The starting design is a nanobody set against a bacterial gamma-butyrobetaine hydroxylase-like N-terminal domain-containing protein, which it meets with its CDR3 loop and part of its framework. All structures and binding changes here come from computation, and none has been measured at the bench.

Target: MDPTPVEIRRVEDRELHITWTDGHQSILPNKYLRAHCACAMCVNELTGERVLNPRSIPEDVRAVEISLVGRYAVQIRWSDGHSTGIYPFERLRALCPCDACQKR

Starting nanobody: QVQLVESGGGLVQAGGSLRLSCAASGRTISNYNMAWFRQAPGKEREFVAAVDWGGRTYYADSVKGRFTISRDNAKNTVFLQMNSLKPEDTAVYYCAAAEALGGSLVFIDLGYWGQGTQVTVSS

Backbone model:
């Protein structure tokens, strides 16, 4: 069974902490996560090219609201006004920047 | 509006067993996902076990095969049976509840949390 999130916390307006069912903990900085948005406003649907300029993301961007999408994802409304980002749990785990997850 | 009170903690020798209870009040837990977390001094809180509103159970790798979570909706209570206890299981154990939205297990930011019960496992 693939791990799923058990808890998602916003910490100090800087990052999300995700605790997974396998016991793993992910720390996802806000700007990093915002920069990896895959919605149509951030990525060209036809080419896969990123249209989002990462320099346009405020250093102090924060998740204003986090909501569940079915059994498989969260939607994050960002303080820069971006609200179309849906992050499947599988993607959130793949984005975990820790050494163990990145070496896979 | 859910209040959670943990009980059943204590001091136990390695290899022993304890059964924790989490009594809920204010609302029935039948539509809630329930979980146990623990926190040792100087460490971040970590996930232990969960049981969703449909009765599916989930366990952290460190406790699989040793701990069993269960729920009794009629008694509005959740249990954690802890067997084969090790010194590294020493922690304050917290019960948590979150409304089961769409069947997802996820506790976003804040669910309801108890005050915790101390478990100490001596070698």
């Amino acid at each position: 069974m693939d791990p799923t999130p058990v808890e998602i916390r916003r910490v100090e307006d800087r990052e999300l902490h995700i605790t997974w069912t396998d016991g793993h903990q992910s720390i996802l900085p806000n700007k990093y996560l915002r920069a990896h948005c895959a919605c149509a406003m951030c990525v060209n649907e036809l080419t896969g090219e990123r249209v989002l300029n990462p320099r346009s993301i405020p250093e102090d961007v924060r998740a204003v609201e986090i909501s569940l999408v079915g059994r498989y994802a969260v939607q994050i409304r960002w303080s820069d006004g971006h609200s179309t980002g849906i992050y499947p749990f599988e993607r959130l785990r793949a984005l975990c920047p820790c050494d163990a997850c990145q070496k896979r | 509006q859910v209040q959670l009170v943990e009980s059943g903690g204590g001091l136990v020798q390695a290899g022993g067993s304890l059964r924790l209870s989490c009594a809920a009040s204010g609302r029935t837990i039948s539509n809630y996902n329930m979980a146990w977390f623990r926190q040792a001094p100087g460490k971040e809180r970590e996930f232990v076990a969960a049981v969703d509103w449909g009765g599916r159970t989930y366990y952290a790798d460190s406790v699989k095969g040793r701990f069993t979570i269960s729920r009794d909706n009629a008694k509005n209570t959740v249990f954690l049976q802890m067997n084969s206890l090790k010194p590294e299981d020493t922690a304050v154990y917290y019960c948590a509840a979150a409304e089961a939205l769409g069947g997802s297990l996820v506790f976003i930011d804040l669910g309801y949390w108890g005050q915790g019960t101390q478990v100490t496992v001596s070698s």

Numbering runs sequentially along each chain, without an antibody scheme, and residues are the binder's unless marked as the target's.

CDR3 lies alongside a target strand, with backbone hydrogen bonds from F107 to target V6 and I8, and from D109 to target I8. D109 also forms a salt bridge with target R10. V106 and I108 cover a hydrophobic patch made of target P5, I8, I66, L68 and F89. From the framework, F37 and F47 rest on target V6, and R45 pairs with target E7. Each step modifies the best design so far, called the reference, and is judged against it.

We begin with F107Y and I108F. Besides its backbone bonds, F107 lies against target V6 and E7, while I108 touches target I66 and L68. The pair scores below the starting design and is dropped. The model finds no reliable pose, so we cannot say which substitution is responsible.

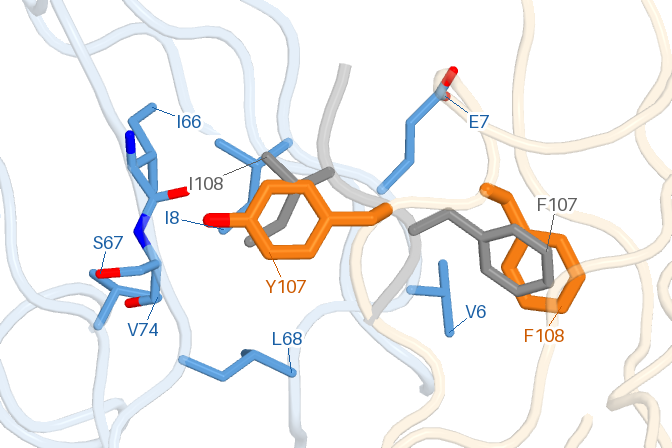
F107Y and I108F near target V6, E7, I8, I66 and L68, with old side chains gray, new ones orange and target residues blue. Only one of the repeated predictions is pictured each time, with dashes for its possible hydrogen bonds; the text follows the consensus of the predictions, so the two can differ.

Next come Y59F and L105H. Y59, in CDR2, only grazes target T21, and L105 brushes target P5, V6 and T21. The change is predicted to be harmless but no improvement, and the reference stays. H105 hydrogen-bonds to target T4 and the backbone of target P5, while D61 comes close to the like-charged target D22. These effects may cancel, or may simply matter little.

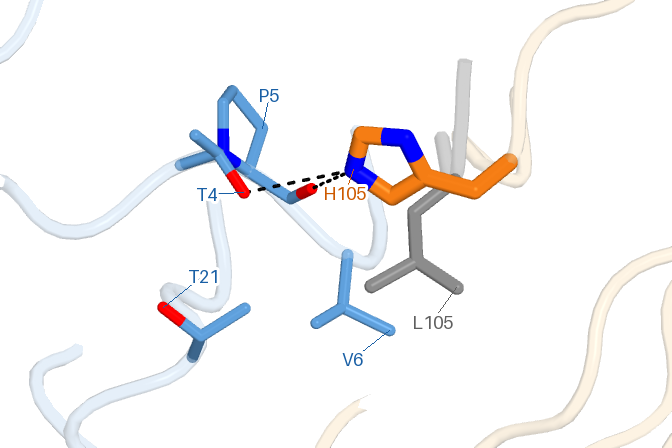
L105H beside target T4, P5, V6 and T21.

G102A and L110D alter a glycine whose backbone hydrogen-bonds to target R71 and a leucine with no lasting contact. Together they are predicted to be helpful, and both enter the reference. A102 trades the hydrogen bond for packing on target L68, and D110 joins D109 in pairing with target R10. Framework E44 also gains a salt bridge to target R9. Acidic groups plausibly suit these neighboring arginines, though the alanine may share the credit.

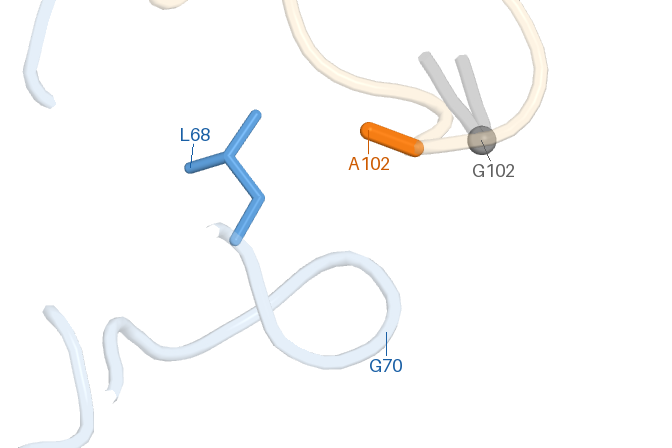
G102A with target L68 and G70.

The following step combines G103W, S104F and L105H. All three original residues make only glancing contact: G103 with target R71, S104 with target L68, R71 and F89, and L105 with target P5 and V6. The predicted effect is strongly negative, and no dependable pose emerges. Since H105 was tolerated earlier, suspicion falls on the two large rings, which may not fit this part of the loop.

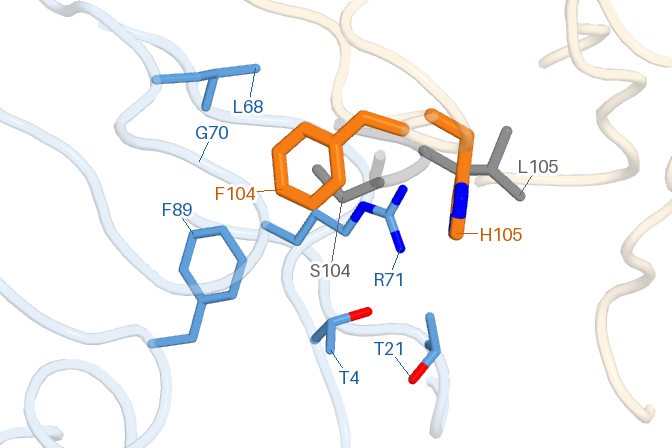
S104F and L105H among target T4, T21, L68, R71 and F89.

G103W is then tried with S104T and I108V, the latter shortening the side chain that lies on target I66 and L68. This variant scores far below the reference, again without a credible pose. Tryptophan at 103 is common to both losses, so the loop may need glycine's small size or flexibility there, but neither variant isolates it.

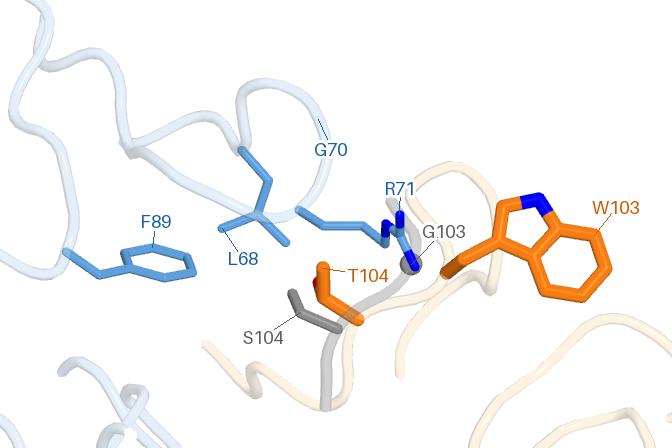
S104T and G103W near target L68, G70, R71 and F89.

Now consider S104G, L105S and D110V, which replace two lightly touching residues and an aspartate paired with target R10. They are expected to reduce affinity and are set aside. The model cannot place this binder with confidence. Valine cannot form the salt bridge, which is one possible cost, and a more flexible loop is another.

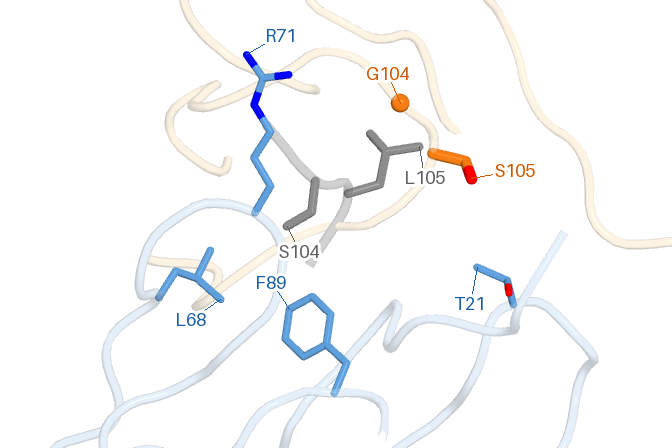
S104G and L105S laid onto the reference pose, with target T21, L68, R71 and F89.

L101A shortens a residue that by now has no stable contact, and I108F enlarges the one on target I66 and L68. The result is superior by the score and becomes the reference. A101 stays clear of the target, while F108 keeps the isoleucine's partners and adds target I8 and V74. Fuller coverage of the hydrophobic patch is the likely reason, although the two substitutions are not separated. I108F was also part of the losing first step, so a substitution cannot be judged apart from its company.

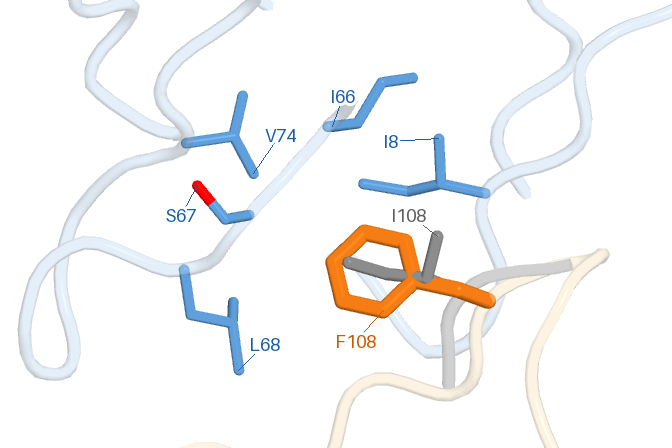
I108F with target I8, I66, S67, L68 and V74.

F107R comes alone, at the residue that pairs with the target strand and rests on target V6. It is expected to enhance affinity and is carried forward. R107 preserves the backbone bonds to target V6 and I8, and its side chain forms a salt bridge with target E7. That charge pairing probably helps. The framework contacts shift too, with F47 gaining target T19 and T21 and E44 losing its bridge to target R9.

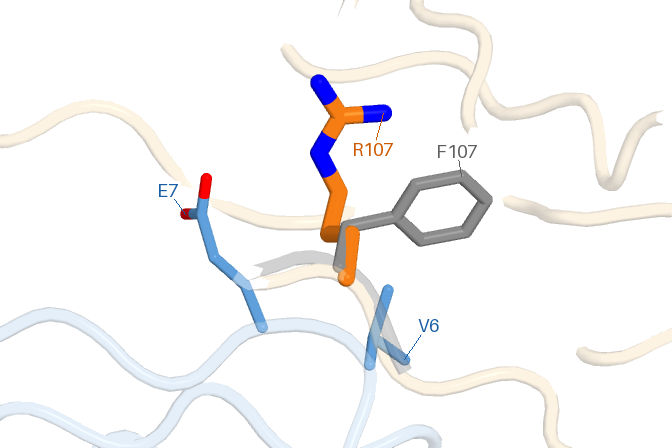
F107R beside target V6 and E7.

Y59V, L105F and R107S change two peripheral residues, both brushing target T21, along with the arginine now paired with target E7. The combination is predicted to be very harmful. There is no trustworthy pose to inspect, but serine can supply neither the salt bridge nor the packing of a larger side chain, which may account for some of the loss.

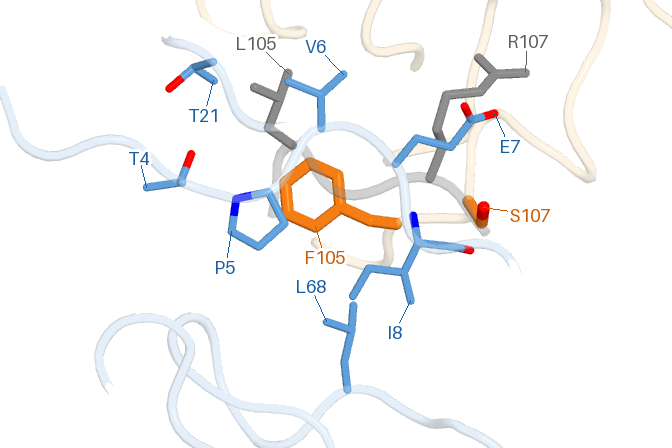
L105F and R107S laid onto the reference pose, with target P5, V6, E7, I8 and T21.

In this reference S104 packs against target L68. The next step replaces it through S104Y and, through R107E, reverses the charge facing target E7. By the score the variant is greatly inferior, and its pose is uncertain. Repulsion between E107 and target E7 is a reasonable inference, but the tyrosine may also contribute.

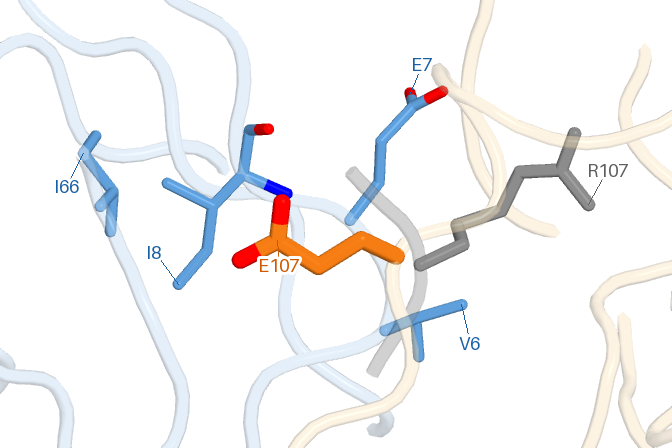
R107E laid onto the reference pose, with target V6, E7, I8 and I66.

S104Y appears again with Y59D, at a residue that just reaches target T21 and D22; R107 is left alone. This pair scores far below the reference. Y104 packs on target L68 and R71, but V106 loses target F89 and D109 loses its salt bridge to target R10. The ring may be nudging the loop out of place, while D59 brings a negative charge near target D22. A new contact can evidently come at the expense of existing ones.

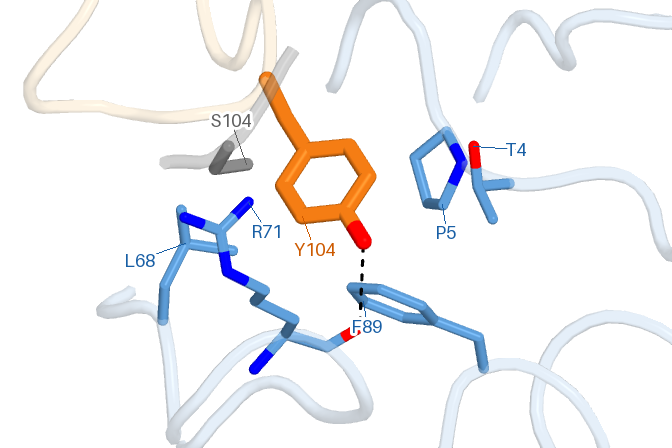
S104Y with the reference laid onto the new pose, near target P5, L68, R71 and F89.

We turn to R56Y and V106W. R56, in CDR2, currently touches target M1, and V106 nestles among target P5, I8, L68 and F89. A large reduction in affinity is predicted, with no convincing pose. Tryptophan is probably too big for a site that already surrounds valine, although R56Y cannot be cleared.

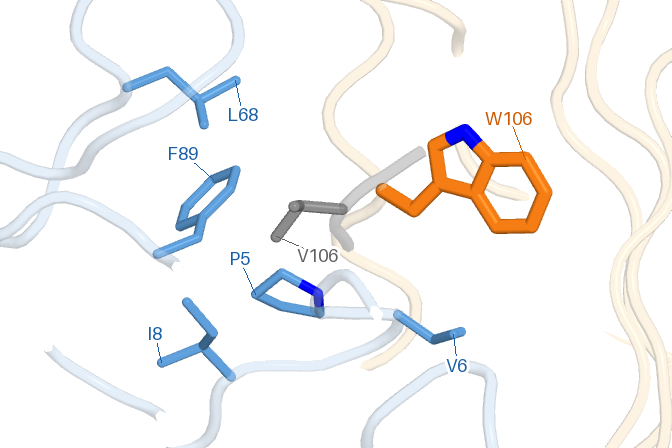
V106W laid onto the reference pose, among target P5, V6, I8, L68 and F89.

A100G, S104Q and R107Y replace, respectively, a residue with no lasting contact, the serine on target L68 and the arginine paired with target E7. The predicted effect is positive, and all three are adopted. G100 remains out of contact, while Q104 keeps the packing on target L68 and adds a hydrogen bond to the backbone of target G70. Y107 retains the strand pairing and lies on target V6, and E44 regains target R9. Glutamine's slender, polar side chain may fit where rings did not, though the credit cannot be divided. Position 107 apparently does not require a positive charge.

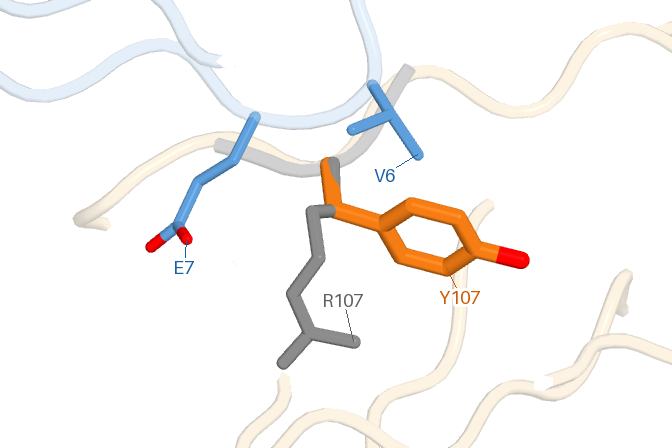
R107Y beside target V6 and E7.

The next set is A101E, L105A and Y107Q. A101 skims target R71, L105 skims target P5 and V6, and Y107 covers target V6. These substitutions are predicted to be highly harmful, and the model settles on no clear pose. Losing both the ring and the leucine may leave target V6 poorly covered, but the contacts cannot confirm this.

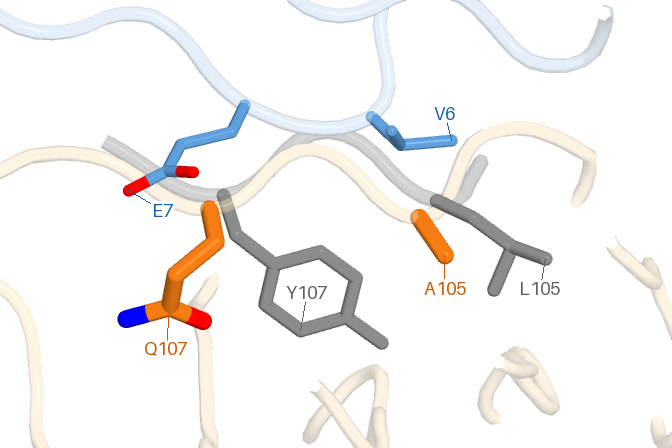
Y107Q and L105A near target V6 and E7.

D109S is a single substitution. The aspartate bonds through its backbone to target I8, packs on target R9 and R10, and holds R10 by both a salt bridge and a hydrogen bond to that residue's backbone. The variant is far inferior by the score. S109 keeps the bond to target I8 and the packing on target R9 but loses every link to target R10. With nothing else changed, this is good evidence that the aspartate's grip on that arginine anchors the predicted interface.

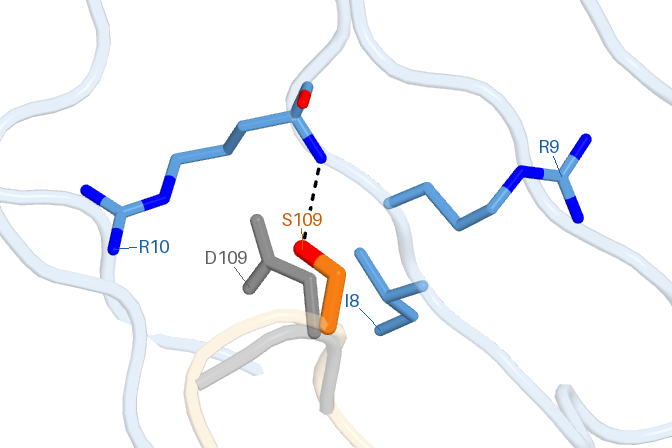
D109S with target I8, R9 and R10.

L105F and Y107S enlarge the leucine that brushes target P5 and V6 and shrink the tyrosine lying on target V6. They are expected to reduce affinity sharply, and no reliable pose is found. The same two residues featured in an earlier large loss. Position 107 may need a substantial side chain, or 105 may not accept phenylalanine; their joint appearances leave this open.

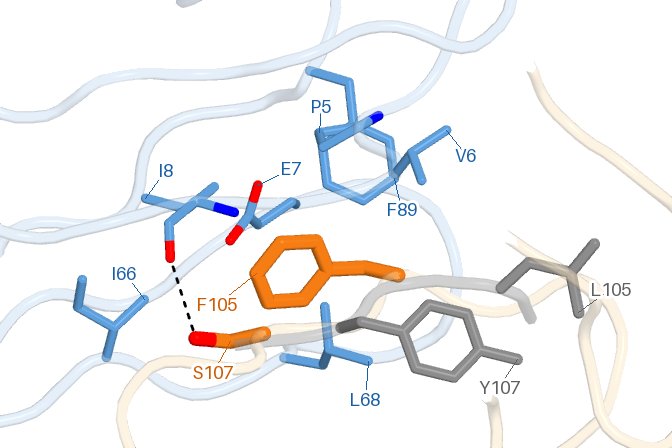
Y107S and L105F laid onto the reference pose, with target P5, V6, E7, I8 and L68.

L105I changes only the branching of that lightly touching leucine. It scores level with the reference and is not kept. I105 packs on target V6 and V106 gains target P5, but V106 loses target I8 and Q104 loses its packing on target L68. The exchange appears to be roughly even.

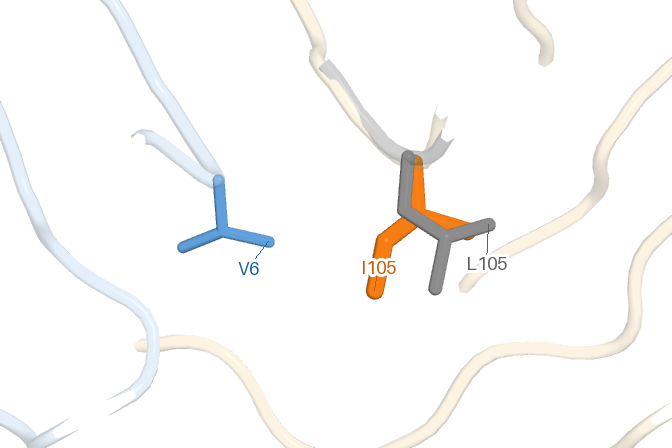
L105I beside target V6.

T28S removes a methyl group from a CDR1 residue that has no regular contact with the target. The predicted effect is neutral, so the threonine stays. Serine is likewise out of contact, which probably explains the indifference.

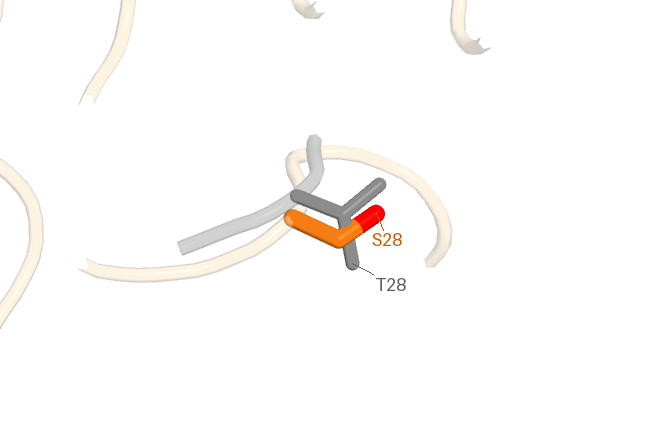
T28S, with no target residue near enough to be drawn.

A102Y puts a ring on a residue that now only grazes target R71. This is predicted to be harmless, without any gain, and the reference is unchanged. Y102 makes a backbone hydrogen bond to target R71, as the original glycine did. The ring itself finds no partner, suggesting that it has room but little to do.

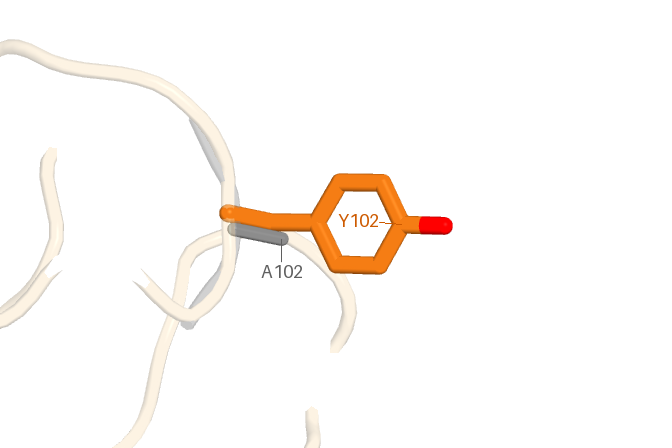
A102Y, with no target residue within drawing range.

The best design overall is therefore the one reached through A100G, S104Q and R107Y. Relative to the start it carries A100G, L101A, G102A, S104Q, F107Y, I108F and L110D, all in CDR3. It scores far above the starting design, although its modelled interface is only moderately confident.

Final nanobody: QVQLVESGGGLVQAGGSLRLSCAASGRTISNYNMAWFRQAPGKEREFVAAVDWGGRTYYADSVKGRFTISRDNAKNTVFLQMNSLKPEDTAVYYCAAAEGAAGQLVYFDDGYWGQGTQVTVSS

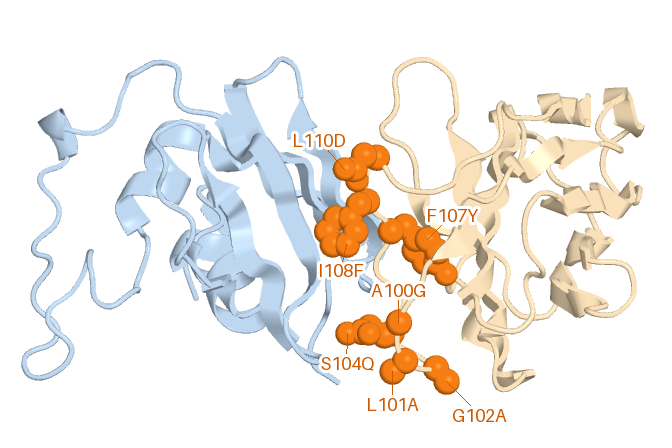
The whole final complex, with the target pale blue, the binder pale orange and the side chains that differ from the start as orange spheres.

For this target, the predictions favor a CDR3 that pairs through its backbone at 107 and 109 with target V6 and I8. They favor aspartate at 109 to hold target R10, the best-supported requirement, with probable help from a second aspartate at 110. The hydrophobic patch around target I8 and L68 appears to suit a compact valine at 106 and a broad phenylalanine at 108. Position 107 does well with a large side chain, either a ring on target V6 or arginine against target E7, and glutamine at 104 can reach the backbone of target G70. The framework completes the surface, with F37 and F47 on target V6, and E44 and R45 opposite target R9 and E7.

The predictions argue against shortening D109 to serine. More tentatively, because these came in combinations, they disfavor tryptophan at 103 or 106, rings at 104, phenylalanine or very small residues at 105, and serine, glutamine or glutamate at 107.